Side-chain changes in a nanobody against a Clr5 domain-containing protein

The target was a Clr5 domain-containing protein from Hypoxylaceae, possibly a single domain of it: MEAIQPPETVPTSDTRMTSMIEYRIPSYLVNPENLIRVLRENFQDNYRVKVRNDNYSISTPRKLTKSELIMCH

The starting nanobody, numbered sequentially along its chain, was: EVQLVESGGGLVQPGGSLRLSCTTSTSVSSLKSVGWYRQAPGKQRELVASITSDGRINYADSMKGRFTISRDNARNTVFLEMNNLTTEDTAVYYCNAAKRYKYGGYIDYWGQGTQVTVSS

The predicted pose of the binder on its target:
């Protein structure tokens, strides 16, 4: 199986060039106001959120923890 | 939650015209921006045109003069009129809307895309 993942290389001078992981969450599990608050608290501006067909595609330097995900509800 | 539905794509001969429509599930004037991006096979998605809530319009330089973005707030629809099409305009065209949320953040919403093919 070929794993689809970000490059292992991390530039040392720019936090936005840190390895980002992308993961998906069904939109019924997420309140967008709470999601943005949690992401900004943990990552400031270093995240991306895209929505397509009832799914959130979230890119962050690390995956949100279970407790953080619960706070997005 | 913003849902976007594109329509109006299809096959057209070089020199032809197409009009794409994007209908939004919420008021177009309440969104930070609504616009069109495109992605040709093997290429990165690129901006074509966007319109902000206050009516400012931005076109990618290569589309100036050939493409026109407009909106109809009563129908919650944004249009892209494409004229003088060439084979280089062949791509999937995506509607994008940015919705602002509290505390300065925003979320990008994307449609499924509509295929535009310019071929003899």
């Amino acid at each position: 199986m070929e794993a689809i993942q970000p490059p292992e290389t991390v530039p040392t001078s720019d936090t936005r060039m840190t390895s980002m992981i992308e993961y998906r969450i069904p939109s019924y599990l997420v309140n967008p106001e709470n999601l943005i608050r949690v992401l900004r608290e943990n990552f400031q501006d270093n995240y991306r959120v895209k929505v397509r067909n009832d799914n959130y595609s979230i890119s962050t330097p690390r995956k949100l923890t279970k407790s953080e995900l619960i706070m997005c509800h | 939650e913003v849902q976007l539905v594109e329509s109006g794509g299809g096959l057209v001969q070089p020199g032809g015209s197409l009009r794409l429509s994007c209908t939004t599930s919420t008021s177009v004037s309440s969104l930070k921006s609504v616009g069109w991006y495109r992605q040709a096979p093997g290429k990165q998605r690129e901006l074509v045109a966007s319109i902000t809530s206050d009516g400012r319009i931005n076109y990618a330089d290569s589309m100036k003069g050939r493409f026109t973005i407009s909106r109809d707030n009563a129908r919650n629809t944004v249009f892209l009129e494409m004229n003088n099409l060439t084979t280089e305009d062949t791509a999937v065209y995506y509607c994008n809307a940015a919705k602002r949320y509290k505390y300065g953040g925003y979320i990008d919403y994307w449609g499924q895309g509509t295929q535009v093919t310019v071929s003899s």

Every structure and every statement about binding below comes from computation rather than experiment.

The first trial assessed Lys102→Arg in the binder's CDR3 loop, and the variant was predicted to perform like the starting design. Neither version could be placed on the target with confidence, so there were no dependable contacts to compare. The change kept a long, positively charged side chain, which may be why it mattered little. The starting design remained the current lead.

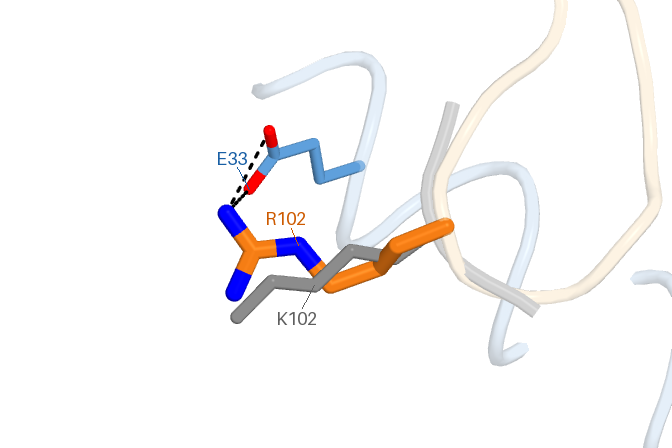
Lys102→Arg near the target's Glu33, with the old side chain in gray, the new one in orange and target residues in blue. These views use one predicted model apiece and draw its polar contacts as dashes; some don't hold up in repeat predictions, and the text doesn't count them.

When Asp108→Lys was introduced into CDR3, predicted binding to the target was weakened. This reversed a negative charge and lengthened the side chain. The binder's position was uncertain before and after, so the loss could not be traced to any particular target residue.

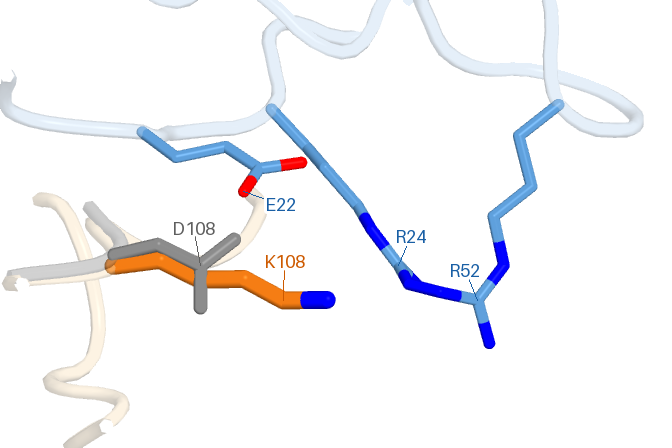
Asp108→Lys with the target's Glu22, Arg24 and Arg52, the old binder overlaid on the new pose.

For Ile107→Thr, also in CDR3, the model indicated impaired binding. Threonine branches close to the backbone as isoleucine does, but it is smaller and carries a polar hydroxyl. Hydrophobic bulk may have been useful here, although no reliable placement was available to confirm it.

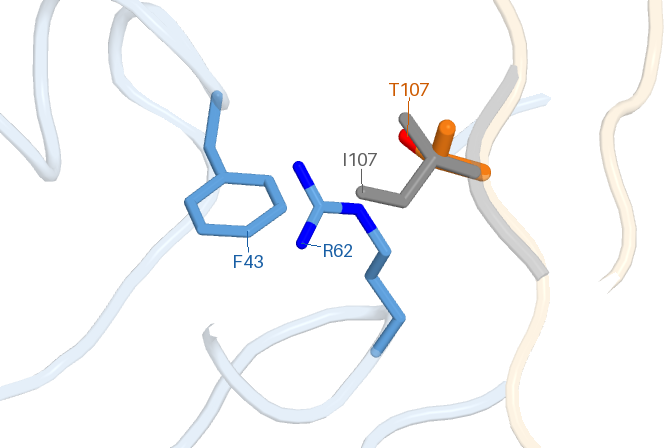
Ile107→Thr with the target's Phe43 and Arg62, the old binder overlaid on the new pose.

The next trial assessed Gly104→Asp, and the binder was predicted to underperform the current lead. The change put a charged side chain into CDR3 where there had been none, and narrowed the shapes open to the backbone. With the binding geometry still unresolved, either effect could have been responsible.

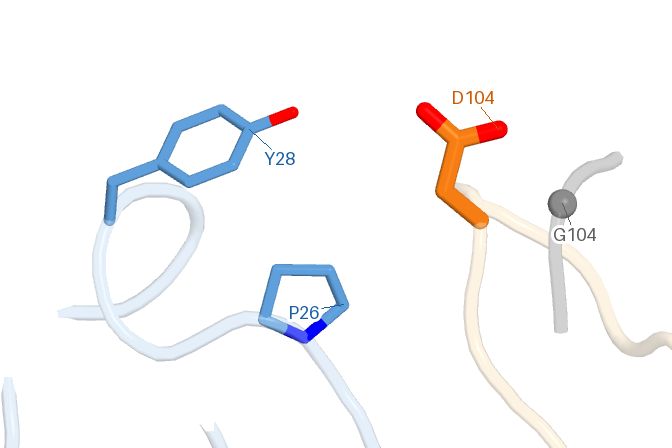
Gly104→Asp with the target's Pro26 and Tyr28, the old binder overlaid on the new pose.

When the binder's Tyr101→Asn change was made, modelled binding was weakened. A broad aromatic ring in CDR3 gave way to a short polar amide, which offers much less surface to bury. Neither version had trustworthy contacts that could explain the result.

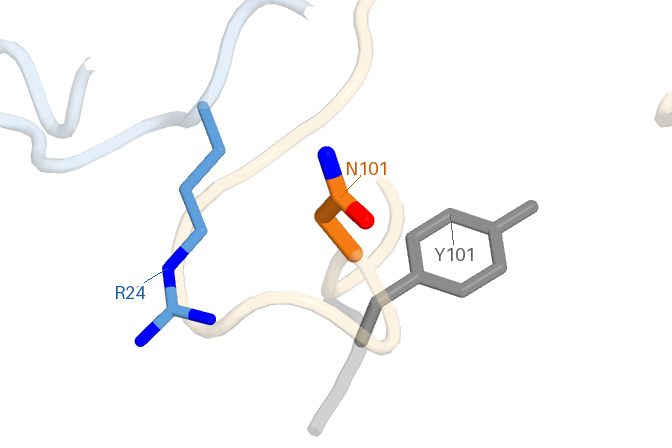
Tyr101→Asn with the target's Arg24, the old binder overlaid on the new pose.

Model output for Asp108→Gly pointed to impaired binding, and the binder again found no well-defined position. Both reversing the charge and removing the side chain had now been unfavorable, which suggested that an acidic group at binder position 108 had some value.

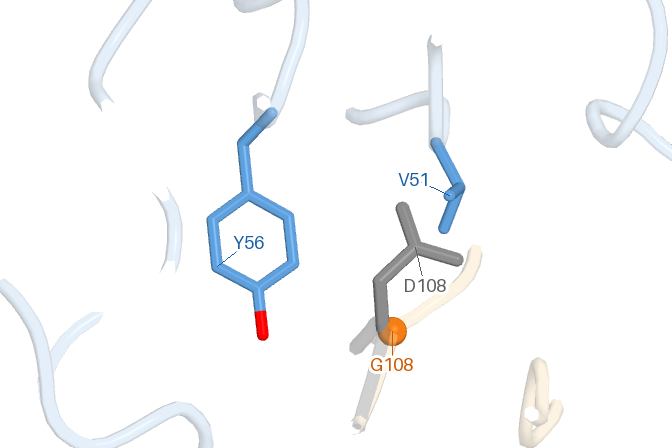
Asp108→Gly with the target's Val51 and Tyr56, the old binder overlaid on the new pose.

With Tyr101→His, the binder was predicted to fall short of the current lead, which was still the starting design. No dependable contacts emerged. Histidine keeps an aromatic ring but, like asparagine, is smaller and more polar than tyrosine, so this position seemed to prefer a larger, more hydrophobic surface.

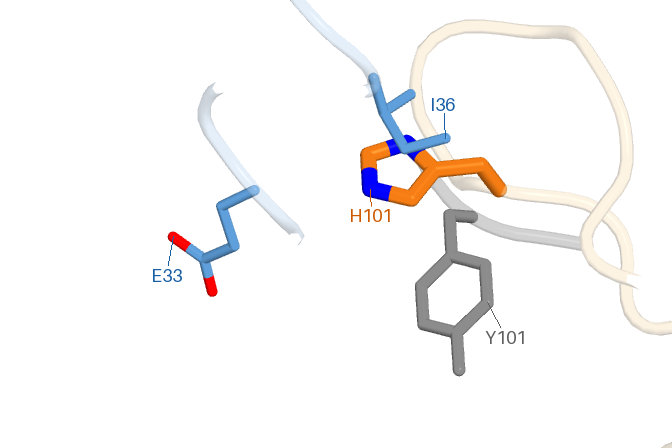
Tyr101→His with the target's Glu33 and Ile36, the old binder overlaid on the new pose.

When Asp108→Glu was introduced, predicted binding improved, and the variant became the current lead. The aspartate version had lacked a convincing placement, but this one settled against a strand of the target. The binder's Glu108 formed a salt bridge with the target's Arg48, rested against Lys50, and made backbone-to-backbone hydrogen bonds with Val49 and Val51.

Glutamate carries the same charge as aspartate on a side chain one carbon longer. That reach plausibly let it meet Arg48 while its backbone paired with the strand. A preference for a long acidic residue beside the basic Arg48 and Lys50 would also fit the poorer results with lysine and glycine.

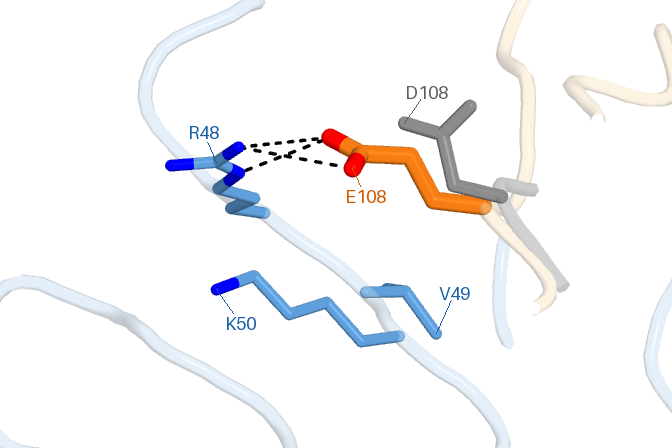
Asp108→Glu with the target's Arg48, Val49 and Lys50.

For Tyr106→Gly, made in the CDR3 of this new lead, the model indicated impaired binding. The tyrosine had only grazed the target's Ile36, yet the glycine variant could no longer be placed reliably. So faint a contact hardly explained the loss. A third consecutive glycine, after the binder's Gly104 and Gly105, may have left the loop too flexible.

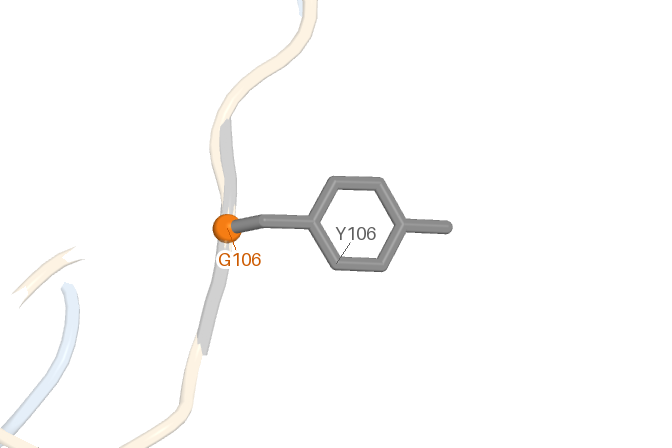
Tyr106→Gly, with no target residue near enough to be drawn.

The following trial assessed Tyr103→Phe in CDR3, and the binder was predicted to match the current lead. Both residues lay against Arg37 on the target's helix and made a hydrogen bond from their backbone to Arg40. The tyrosine hydroxyl therefore appeared dispensable, as would be expected if the ring and backbone did the work. Tyrosine was retained.

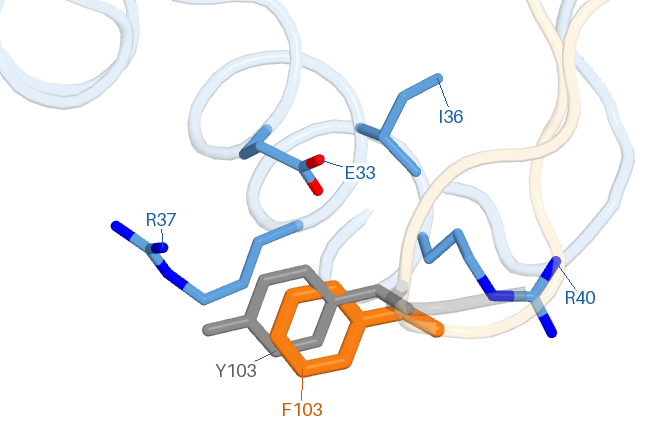
Tyr103→Phe with the target's Glu33, Ile36, Arg37 and Arg40.

When Gly105→Ser was introduced, predicted binding was greatly weakened. The binder's glycine had lightly brushed the target's Ile36, Arg40 and Tyr47, whereas the serine variant had no well-defined placement. Glycine can fit where there is no room for a side chain, and it can adopt backbone angles that strain other residues. Either property could explain why so small an addition cost so much.

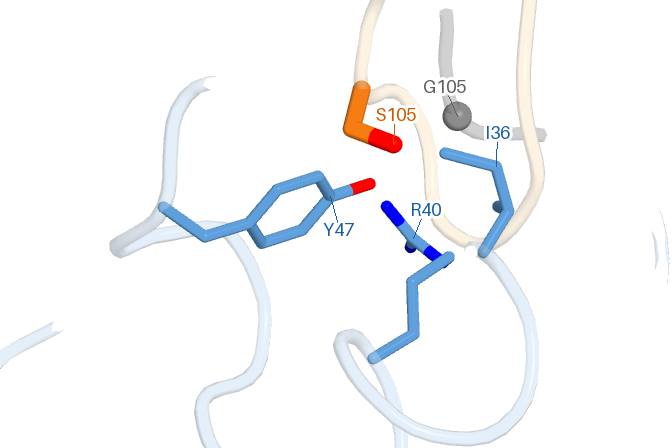
Gly105→Ser with the target's Ile36, Arg40 and Tyr47, the variant overlaid on the earlier design's pose.

Model output for Tyr106→Pro showed essentially unaltered binding. A faint contact with the target's Ile36 was exchanged for an equally faint one with Val49, and the binder's Gly105 gained a backbone hydrogen bond to the target's Tyr47. Against that, the binder's Lys102 lost its packing and backbone hydrogen bond with the target's Glu33, and Glu108 lost its salt bridge to Arg48. The binder's Glu1 also came near the target's similarly charged Asp54.

These shifts may have roughly offset one another, and the change was not kept. Since proline was tolerated where glycine was not, position 106 evidently did not need an aromatic ring.

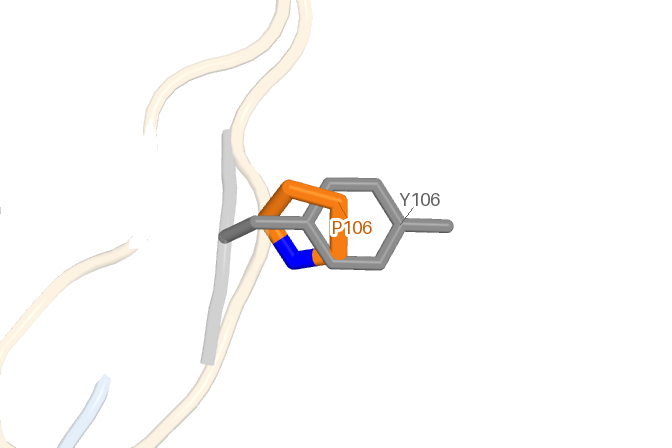
Tyr106→Pro, with no target residue near enough to be drawn.

With Tyr103→Pro, the binder was predicted to underperform the current lead by a wide margin. The tyrosine had rested on the target's Arg37 with its backbone bonded to Arg40, but the proline variant could not be positioned with confidence. Proline restricts the backbone and projects little side chain outward, so it may have disturbed both interactions.

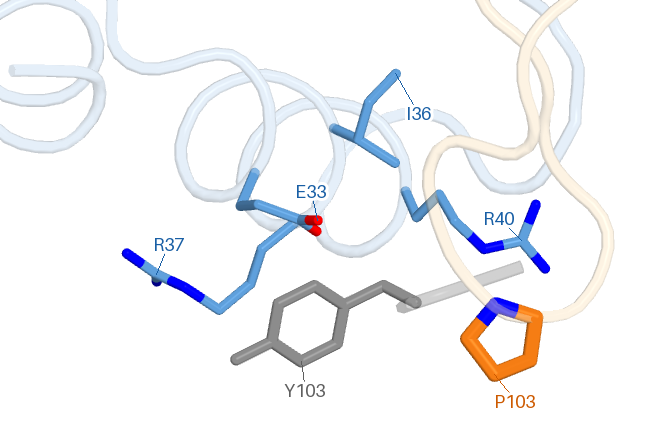
Tyr103→Pro with the target's Glu33, Ile36, Arg37 and Arg40, the variant overlaid on the earlier design's pose.

When Lys102→His was introduced, modelled binding was left essentially unchanged, and lysine stayed. Histidine sat against the target's Glu33 and made a backbone hydrogen bond to it, just as lysine had. Together with the earlier arginine result, this suggested that the exact side chain at binder position 102 mattered little, even beside an acidic target residue.

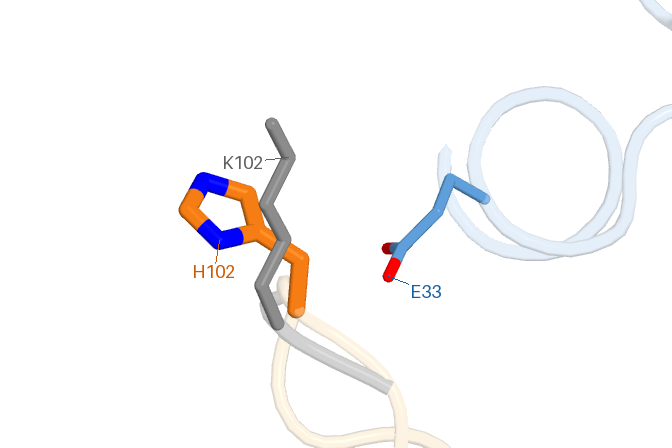
Lys102→His with the target's Glu33.

For Tyr103→Leu, the model indicated improved binding, and the change joined Glu108 in the current lead. Leucine preserved the packing against the target's Arg37 and the backbone hydrogen bond to Arg40, and it added contact with Ile36. Its branched hydrocarbon may have fitted this helix surface better than a flat ring, without constraining the backbone as proline did. The binder's Lys102 lost its interactions with the target's Glu33, a further sign that they were not essential.

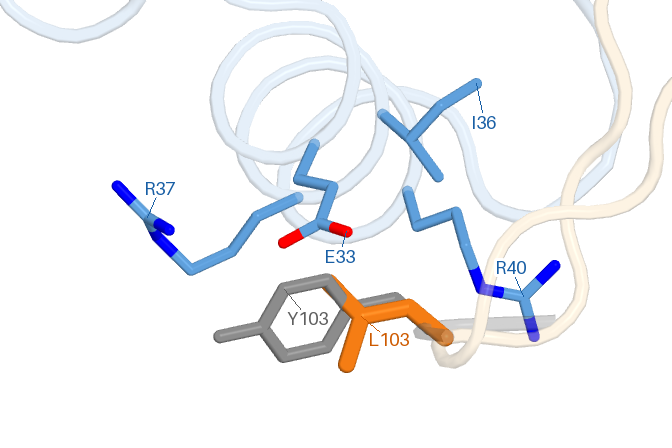
Tyr103→Leu with the target's Glu33, Ile36, Arg37 and Arg40.

The next trial assessed Tyr106→Asp, and the binder was predicted to outperform the current lead, so this change was carried forward too. In the leucine-containing design, the binder's Tyr106 had made no consistent contact with the target. Aspartate made only glancing ones, with Ile36, Tyr47 and Val49, and these did not clearly account for the gain. Aspartate often suits turns and is comfortable in water, so it may have favored a useful loop shape. An effect on shape would also fit the differing results with glycine and proline.

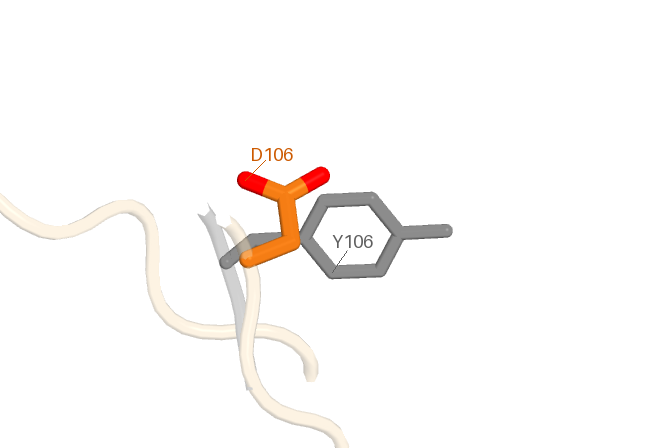
Tyr106→Asp, with no target residue near enough to be drawn.

When Gly105→Pro was introduced into the updated lead, predicted binding was sharply weakened. Glycine's light contacts with the target's Ile36, Arg40 and Tyr47 gave way to an uncertain placement of the whole binder. Proline both adds bulk and restricts the backbone, so the result agreed with either explanation offered for serine.

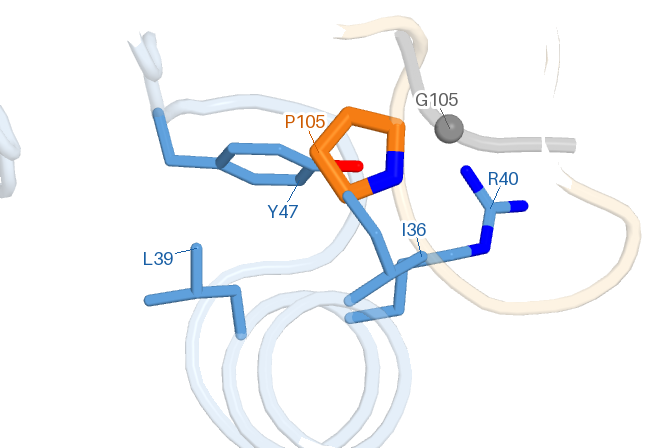
Gly105→Pro with the target's Ile36, Leu39, Arg40 and Tyr47, the variant overlaid on the earlier design's pose.

Model output for Ile107→Val showed severely impaired binding. The binder's isoleucine had nestled against the target's Pro32, Ile36 and Val49, a hydrophobic patch spanning helix and strand. Valine, one carbon smaller, still reached Ile36 and Val49 but lost Pro32. The binder's framework Arg45 also ceased to lie near the target's like-charged Arg52, but any relief from that did not make up the loss. The patch seemed to need isoleucine's full length, consistent with the earlier decline with threonine.

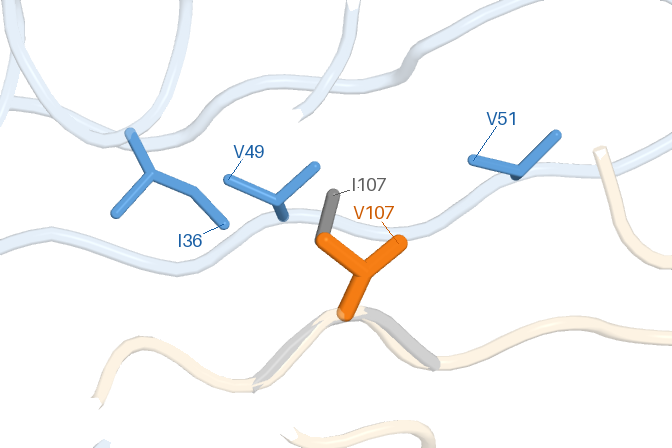
Ile107→Val with the target's Ile36, Val49 and Val51, the old binder overlaid on the new pose.

With Gly105→Lys, the binder was predicted to fall far below the current lead. Once again, a glycine that just touched the target's Ile36, Arg40 and Tyr47 was replaced and no reliable placement remained. Repulsion from Arg40 could have contributed, but uncharged serine and proline had also done very poorly. Lack of space or a need for glycine's backbone freedom was the simpler inference.

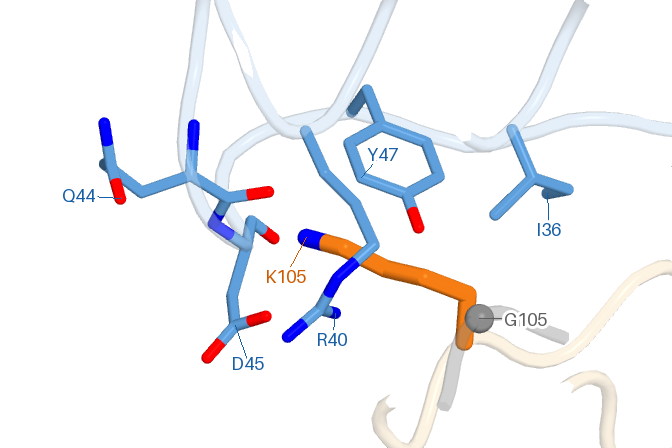
Gly105→Lys with the target's Ile36, Arg40, Gln44, Asp45 and Tyr47, the variant overlaid on the earlier design's pose.

The best design overall combined Asp108→Glu, Tyr103→Leu and Tyr106→Asp. It was predicted to bind far better than the starting design, with moderate confidence in its modelled interface.

Its sequence was: EVQLVESGGGLVQPGGSLRLSCTTSTSVSSLKSVGWYRQAPGKQRELVASITSDGRINYADSMKGRFTISRDNARNTVFLEMNNLTTEDTAVYYCNAAKRYKLGGDIEYWGQGTQVTVSS

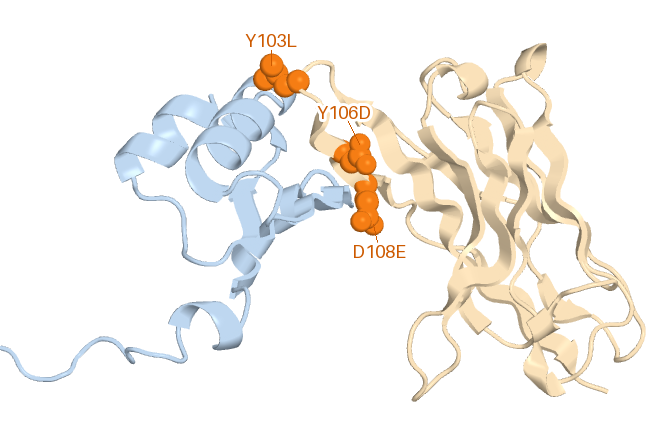
The whole final complex, with the target in pale blue, the binder in pale orange and the side chains that differ from the start as orange spheres.

Against this target, the predictions favored a CDR3 that covered the helix with hydrophobic side chains and paired its backbone with the neighboring strand. The binder's Tyr101 lay over the target's Pro32, Glu33 and Ile36, and smaller polar replacements were disfavored in the starting design. Position 103 did best with leucine, which in the final model rested on the target's Arg37 and bonded through its backbone to Arg40. Position 107 needed isoleucine's hydrophobic reach across the target's Pro32, Ile36 and Val49.

Along the strand, the predictions favored a long acidic side chain at binder position 108, where glutamate paired with the target's Arg48 and its backbone bonded to Val49 and Val51. Untested binder residues extended this contact: Tyr109 lay against the target's Val51, the framework's Trp110 rested on Lys50 and Arg52 with its backbone bonded to Val51, and Gln112 hydrogen-bonded to Asn53. The binder's Arg45 remained near the target's Arg52, a possible source of repulsion.

Within the loop, the predictions favored glycine at position 105 and aspartate at 106, while position 102 tolerated both alternatives tried. The changes to avoid were any of the tested side chains at 105, proline at 103, a smaller residue at 101 or 107, aspartate at 104, glycine at 106, and lysine or glycine at 108.